Scientist: The target is UPF0159 protein Ta1429 from Thermoplasma acidophilum: EKVRLIKYSNEREEMQKVLALLMYPFAEDASGIISRIKAMELSEASAILERIRDLRKNRRMKVGRPFEAVNYVFEVTTNYGAFRDLQRHRFLSIVRKPLTVSYGFDVPPIIAKMPDLSEEYAEAMKDAERVYRIIKERYGAWIAQYAVPFAYRYPVVFTTNLAEATYFIELRSTPQAHFDLRDIAIRMYNEIKSVHPSLAGIIKFV

The starting nanobody, numbered sequentially rather than by an antibody scheme, is: QVQLVESGGALVQPGGSLRLSCAASGFTFSSYAMRWYRQAPGKEREWVAGITGDSGLTSYEDSVEGRFTISRDDARNTVYLQMNSLKPEDTAVYYCAADYYEGNTIYVSDYWGQGTQVTVSS

Predicted structure:
Amino acid sequence: EKVRLIKYSNEREEMQKVLALLMYPFAEDASGIISRIKAMELSEASAILERIRDLRKNRRMKVGRPFEAVNYVFEVTTNYGAFRDLQRHRFLSIVRKPLTVSYGFDVPPIIAKMPDLSEEYAEAMKDAERVYRIIKERYGAWIAQYAVPFAYRYPVVFTTNLAEATYFIELRSTPQAHFDLRDIAIRMYNEIKSVHPSLAGIIKFV
Amino acid sequence: QVQLVESGGALVQPGGSLRLSCAASGFTFSSYAMRWYRQAPGKEREWVAGITGDSGLTSYEDSVEGRFTISRDDARNTVYLQMNSLKPEDTAVYYCAADYYEGNTIYVSDYWGQGTQVTVSS
Repeated sequence: EKVRLIKYSNEREEMQKVLALLMYPFAEDASGIISRIKAMELSEASAILERIRDLRKNRRMKVGRPFEAVNYVFEVTTNYGAFRDLQRHRFLSIVRKPLTVSYGFDVPPIIAKMPDLSEEYAEAMKDAERVYRIIKERYGAWIAQYAVPFAYRYPVVFTTNLAEATYFIELRSTPQAHFDLRDIAIRMYNEIKSVHPSLAGIIKFV
Repeated sequence: QVQLVESGGALVQPGGSLRLSCAASGFTFSSYAMRWYRQAPGKEREWVAGITGDSGLTSYEDSVEGRFTISRDDARNTVYLQMNSLKPEDTAVYYCAADYYEGNTIYVSDYWGQGTQVTVSS
């Protein structure tokens, strides 16, 4: 699966944290705010989040630091070229494996339309796989990864937060974005929406 | 052991309705988020609908919103997907999934059953 949500937290609890952090600058003490928010009905909490959503008039208006309190762990399997672009976004922690031939490779759309060139491309990838396996057997996986072409996929596990995920998704989901990153962004959005329907509303410009 | 069994798939004509069921066992159902996915031939599995555990909030993929309704019956440990105004593009194997609690952390299940086939054609 190209984008997999691995871990998240209960939405009601995450909404309460976000609201507490949003309201703290206007309160005399934190315990009073926490008590009020815990007593708040879910519909009232959702309405506040919708107002925050409505105040964002364009993609350049960030969601604010309180949304950094909502964390997710994702696994993304994509080609190395797309991964290099993904790394430009601030993710809190990235765990990666050595590059390998085990996850297959991507064929660029322009090559896929040309049968003779597509066949030559596949043959070049198979030659690279053969070289990779020889080197891995003799010298191990870390050295063998230098034989892996950029078209090959590999999985990366990372932790992100809702503020950073909102920025990434809104930047990369546009029709003008490279199709690999756009696909990842839309899949991340759908994963967040599936588990955090109220909080996902803050992701406005999809 | 967690077990999820999907049922209710059938052949229907366009515009028709179906109700899918997912029976769950091996965990405390009421605390768990439940989700429906589908996989059409030659396509990747895609999310369709979700329902949260403790608050019952629902969410839908854009193409099914307004036509599909997810619901849960915690007493029967069952989640449902009511599918109305069915279209040929809704043809797929439908799967349910449950996420598991460990402390305050919720883990997304990568556990898949056999699913239930929905076919929409004349």

Colleague: Every structure and outcome here is computed by a prediction model, and none is measured in an experiment.

Scientist: The starting nanobody is our reference. True or false: with S59->Q and T105->Y, it would bind the target better.

Colleague: False, it is predicted to do far worse. In the reference, binder S59 in CDR2 rests against target K193 and hydrogen-bonds to its backbone, while T105 in CDR3 lies against target K7. Both swaps add bulk, but the variant cannot be placed reliably on the target, and this step does not separate their effects.

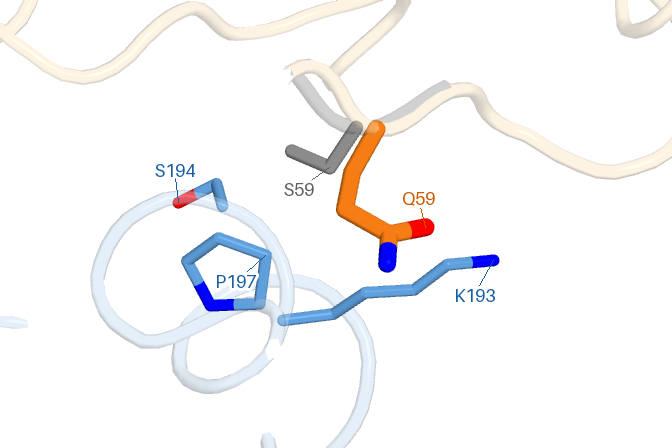
S59->Q near target K193, S194 and P197, with the old side chain gray, the new one orange and target residues blue. Dashes in these pictures mark polar contacts in a single prediction; only those that persist from model to model count as bonds in the text.

Scientist: With A33->T and S55->R, would the binder lose grip?

Colleague: No, its predicted grip tightens slightly, and this becomes the reference. In CDR1, A33 grazes target Y8, and T33 also brushes S194. In CDR2, R55 settles against target L42, which serine hardly reaches, but brings its positive charge near target R12.

Elsewhere, binder R35 and Y37 gain hydrogen bonds to target S194 and E191, respectively, while binder E44 and D110 lose salt bridges to R187 and R4. That trade may explain why the gain is small.

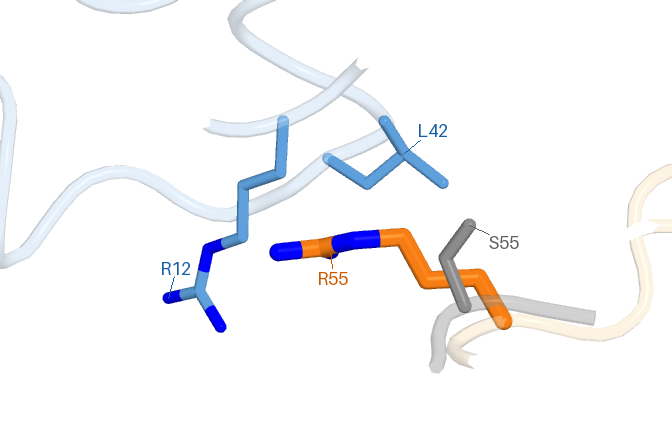
S55->R beside target R12 and L42.

Scientist: Compared with the reference, does the version with R35->H and I106->F have improved binding?

Colleague: No, predicted binding declines sharply, with no dependable bound arrangement. Binder R35 forms a salt bridge with target E191 and contacts S194 and V195; histidine is shorter and usually uncharged. Binder I106 pairs backbones with target Y8 and fits against Y8, S9 and N10, where a rigid ring may sit poorly. Either swap could be responsible.

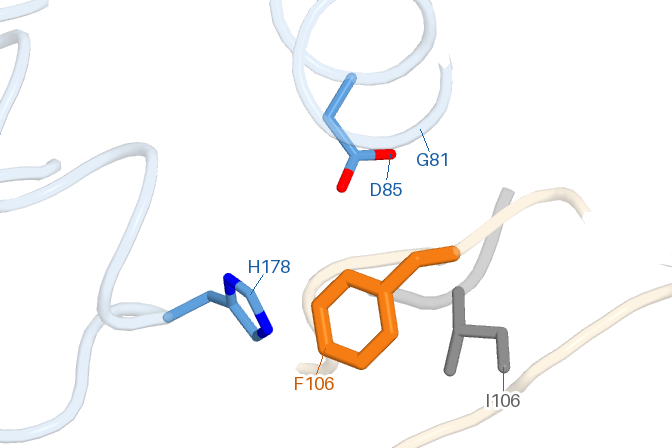
I106->F, with the old binder laid onto the new pose and target G81, D85 and H178 drawn.

Scientist: Good or bad for binding: S59->F with I106->V?

Colleague: Very bad, in the prediction, and the new contacts are too uncertain to read. Phenylalanine replaces the small hydroxyl side chain beside target K193 with a large ring. Valine could keep the backbone pairing with target Y8, but offers less surface to that stretch. Crowding and lost packing are both plausible.

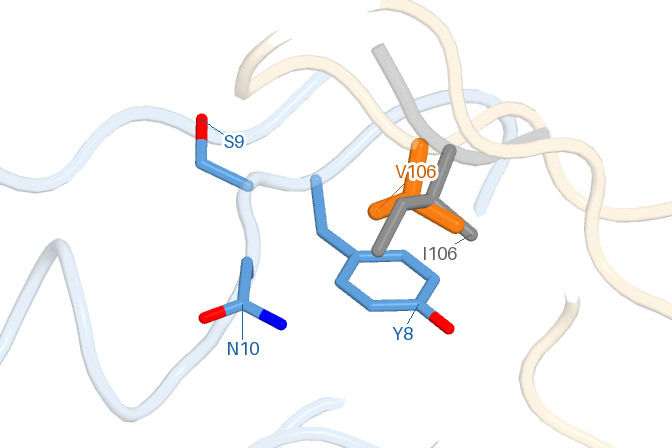
I106->V alongside target Y8, S9 and N10.

Scientist: True or false: the variant with T33->S and R55->S would outperform the reference.

Colleague: True, by a slight predicted margin. It becomes the reference, differing from the start only by A33->S. Binder S33 still grazes target Y8 but no longer S194. Restoring S55 gives up most contact with target L42 while removing the positive charge near R12. Relief of repulsion may help, though the swaps are not tested apart.

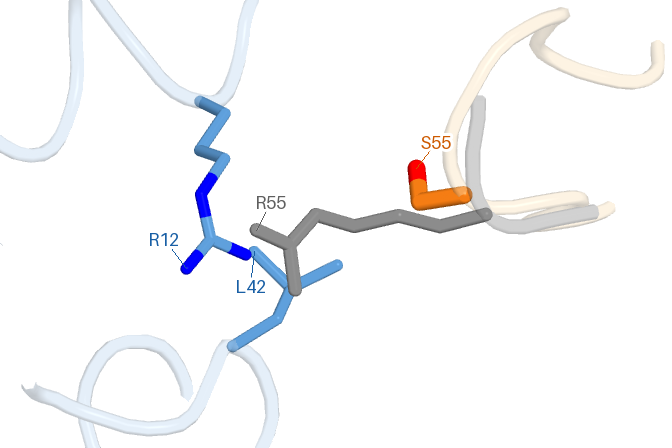
R55->S beside target R12 and L42.

Scientist: Would S33->T, A98->T and E102->K together loosen the binder's grip?

Colleague: Yes, the modelled grip loosens. Binder position 33 only skims target Y8 either way, and positions 98 and 102 have no consistent target contact before or after. The salt bridge from binder R35 to target E191 disappears, which could account for the decline, but the swapped residues' contacts do not explain that loss.

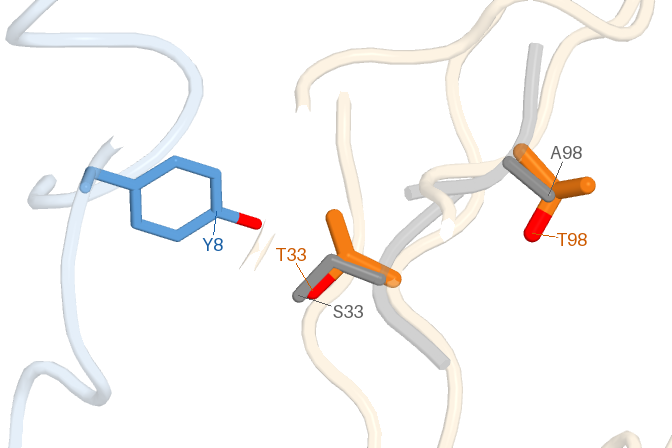
S33->T and A98->T, with target Y8.

Scientist: Against the reference, do S33->T, Y100->T and T105->Y improve binding?

Colleague: No, predicted binding is on a par, so the reference stays. Binder T33 adds faint contacts with target S194 and V195, position 100 remains disengaged, and Y105 lies against target K7 as threonine does. Elsewhere, hydrogen bonds form to target R187 and E1 while others to K2 and N10 vanish, perhaps cancelling out.

Since Y105 is tolerated here, S59->Q looks the likelier problem in the first step, although the backgrounds differ.

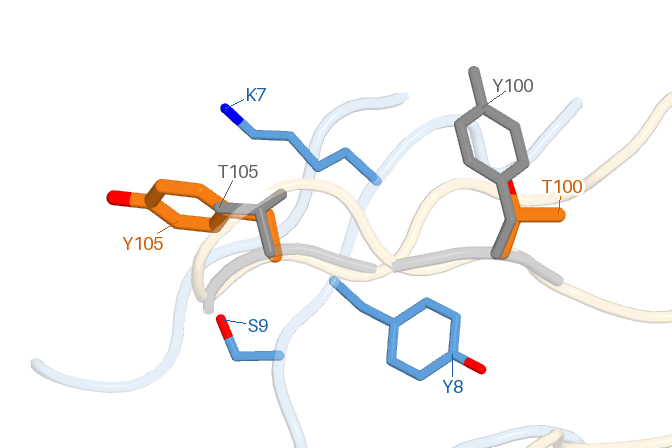
T105->Y and Y100->T, with target K7, Y8 and S9.

Scientist: Is S33->Y alone good or bad for binding?

Colleague: Bad, by a large computed margin. Where serine just brushes target Y8, tyrosine presses against Y8 and V195 and hydrogen-bonds to the backbone of E11. Binder S59 also gains contact with target P197. These additions do not explain the decline. Perhaps fitting the ring strains the surrounding interface, so more contact need not mean a better design.

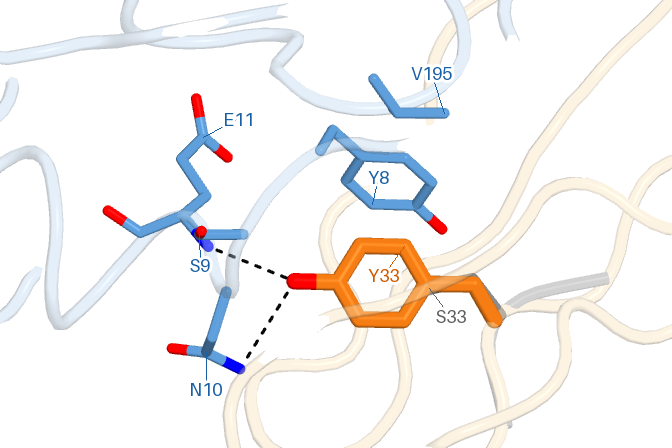
S33->Y among target Y8, S9, N10, E11 and V195.

Scientist: True or false: combining G50->H, S55->I, S59->W, D99->W and Y107->T would beat the reference.

Colleague: False, it is expected to fall far short, and no trustworthy placement emerges. In the reference, binder G50 and S55 lightly touch target S194 and L42. Binder S59 and D99 hydrogen-bond to target K193 and Y8, and Y107 leans on K7. Large rings at 50, 59 and 99 could crowd the interface and displace polar contacts, but no single swap can be blamed.

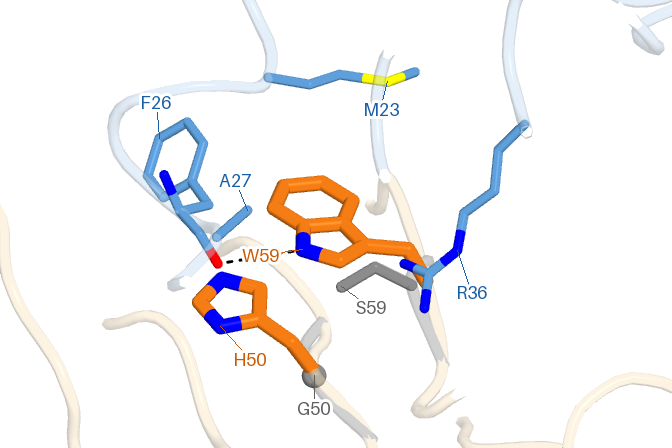
S59->W and G50->H, with the old binder laid onto the new pose and target M23, F26, A27 and R36 drawn.

Scientist: If the binder carried S33->T, A97->T, A98->K, E102->K and T105->E, would it lose grip?

Colleague: No, its predicted grip tightens, and all these swaps pass into the reference. Binder E105 keeps threonine's contact with target K7 and adds a salt bridge, pairing its negative charge with the lysine's positive one. T33 grazes target S194 as well as Y8, and binder R35 gains packing against S194. Positions 97, 98 and 102 have no lasting target contact in either design. The salt bridge is an appealing explanation, but its contribution is not isolated.

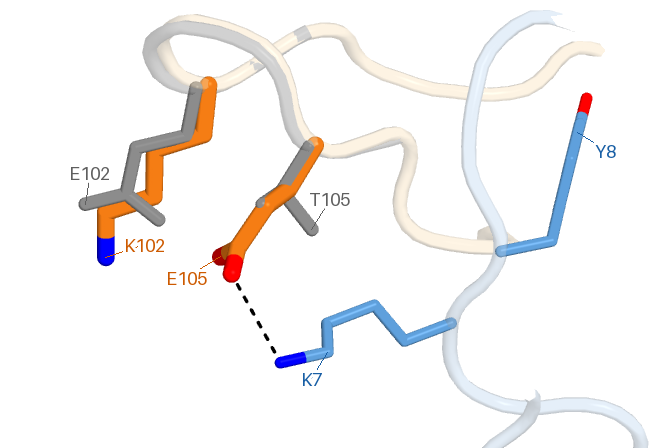
T105->E and E102->K, with target K7 and Y8.

Scientist: Does the version with D54->E and N104->T bind better than that reference?

Colleague: No, computed binding is about level, and neither swap is kept. Binder D54 hydrogen-bonds to target N10, whereas the longer E54 finds no steady partner. T104 loses asparagine's faint contact with target S9. Binder E105 trades its K7 salt bridge for a hydrogen bond to S9, and binder W112 engages target E1. These gains may offset the losses, so neither lost bond looks indispensable.

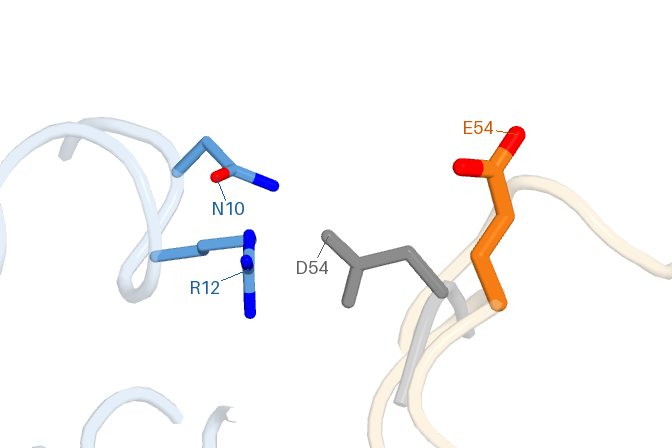
D54->E near target N10 and R12.

Scientist: Good or bad for binding: S59->M by itself?

Colleague: Bad, according to the prediction. Methionine lies against target S194 and P197 but gives up serine's packing and hydrogen bond with K193. Nearby, binder D54 loses its bond to target N10, and L57 comes away from target L42. A longer side chain may shift CDR2, which fits the poor showing of the variants carrying glutamine, phenylalanine or tryptophan here.

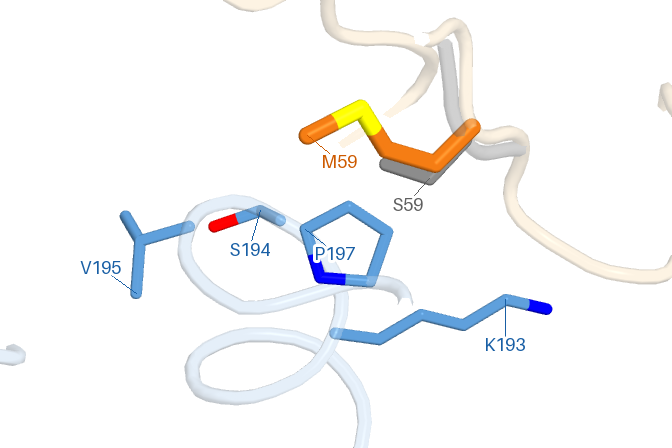
S59->M with target K193, S194, V195 and P197.

Scientist: True or false: the E65->K variant would outperform the reference.

Colleague: False, the two are predicted to roughly tie, and the reference stands. Binder E65, in the framework, only skims target K193, and K65 has no regular partner. This position seems too peripheral for charge reversal to matter much.

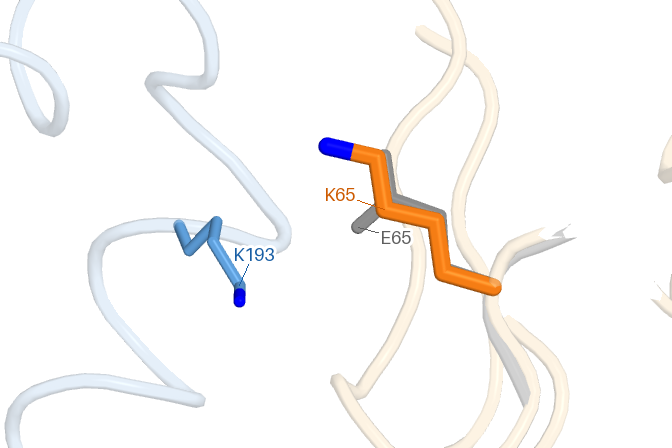
E65->K with target K193.

Scientist: Would the binder lose grip with I106->N and D110->W?

Colleague: Yes, its modelled grip loosens greatly, leaving its placement uncertain. Asparagine puts a polar amide where isoleucine fits against target Y8, S9 and N10. Tryptophan replaces a small acidic residue that lightly touches target R4. Lost packing or added bulk could each contribute.

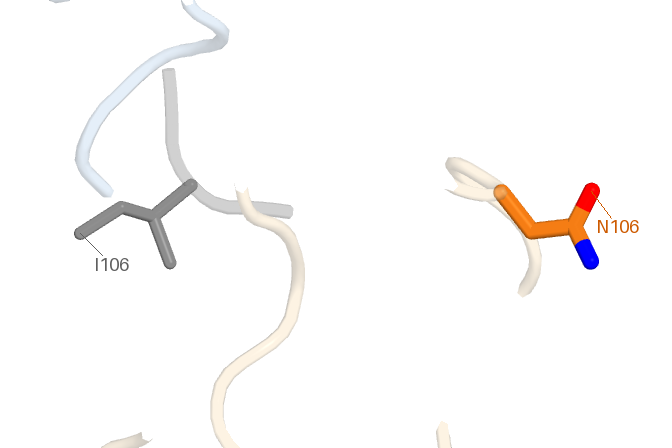
I106->N, with the old binder laid onto the new pose.

Scientist: Which design is best overall?

Colleague: The one carrying A33->T, A97->T, A98->K, E102->K and T105->E relative to the start. It is predicted to bind far better than the starting nanobody, with a confidently modelled interface: QVQLVESGGALVQPGGSLRLSCAASGFTFSSYTMRWYRQAPGKEREWVAGITGDSGLTSYEDSVEGRFTISRDDARNTVYLQMNSLKPEDTAVYYCTKDYYKGNEIYVSDYWGQGTQVTVSS

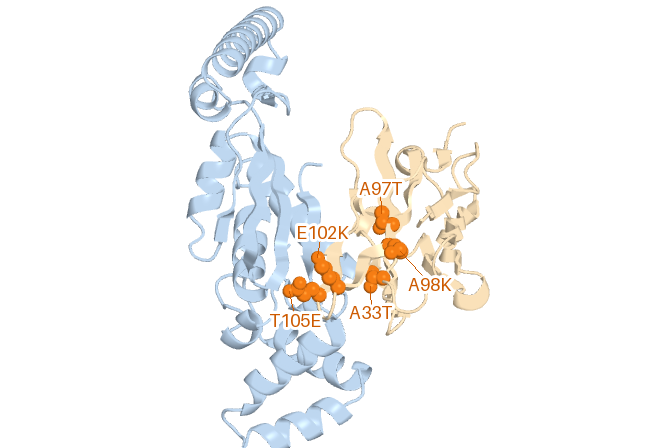
The whole final complex, with the target pale blue, the binder pale orange and side chains that differ from the start as orange spheres.

Scientist: What does this target want from a binder?

Colleague: The predictions favor a CDR3 that runs along the target's strand, with hydrophobic I106 and V108 pairing backbones with target Y8 and I6. Binder D99 hydrogen-bonds to Y8, while aromatic Y107 and acidic E105 meet target K7.

Against the target's helix, they favor a long, positive R35 and a hydrogen-bonding Y37 at target E191, with the broad ring of binder W47 across N190, K193 and S194. Target K193 is held by the binder's small, polar S59, acidic D62 and Y60 backbone, while binder T52 and L57 cover target P197.

The predictions also favor keeping binder position 33 small. The clearest things to avoid are tyrosine there and bulk at 59. Replacing R35 or I106 looks risky too, though that evidence comes only from combined swaps.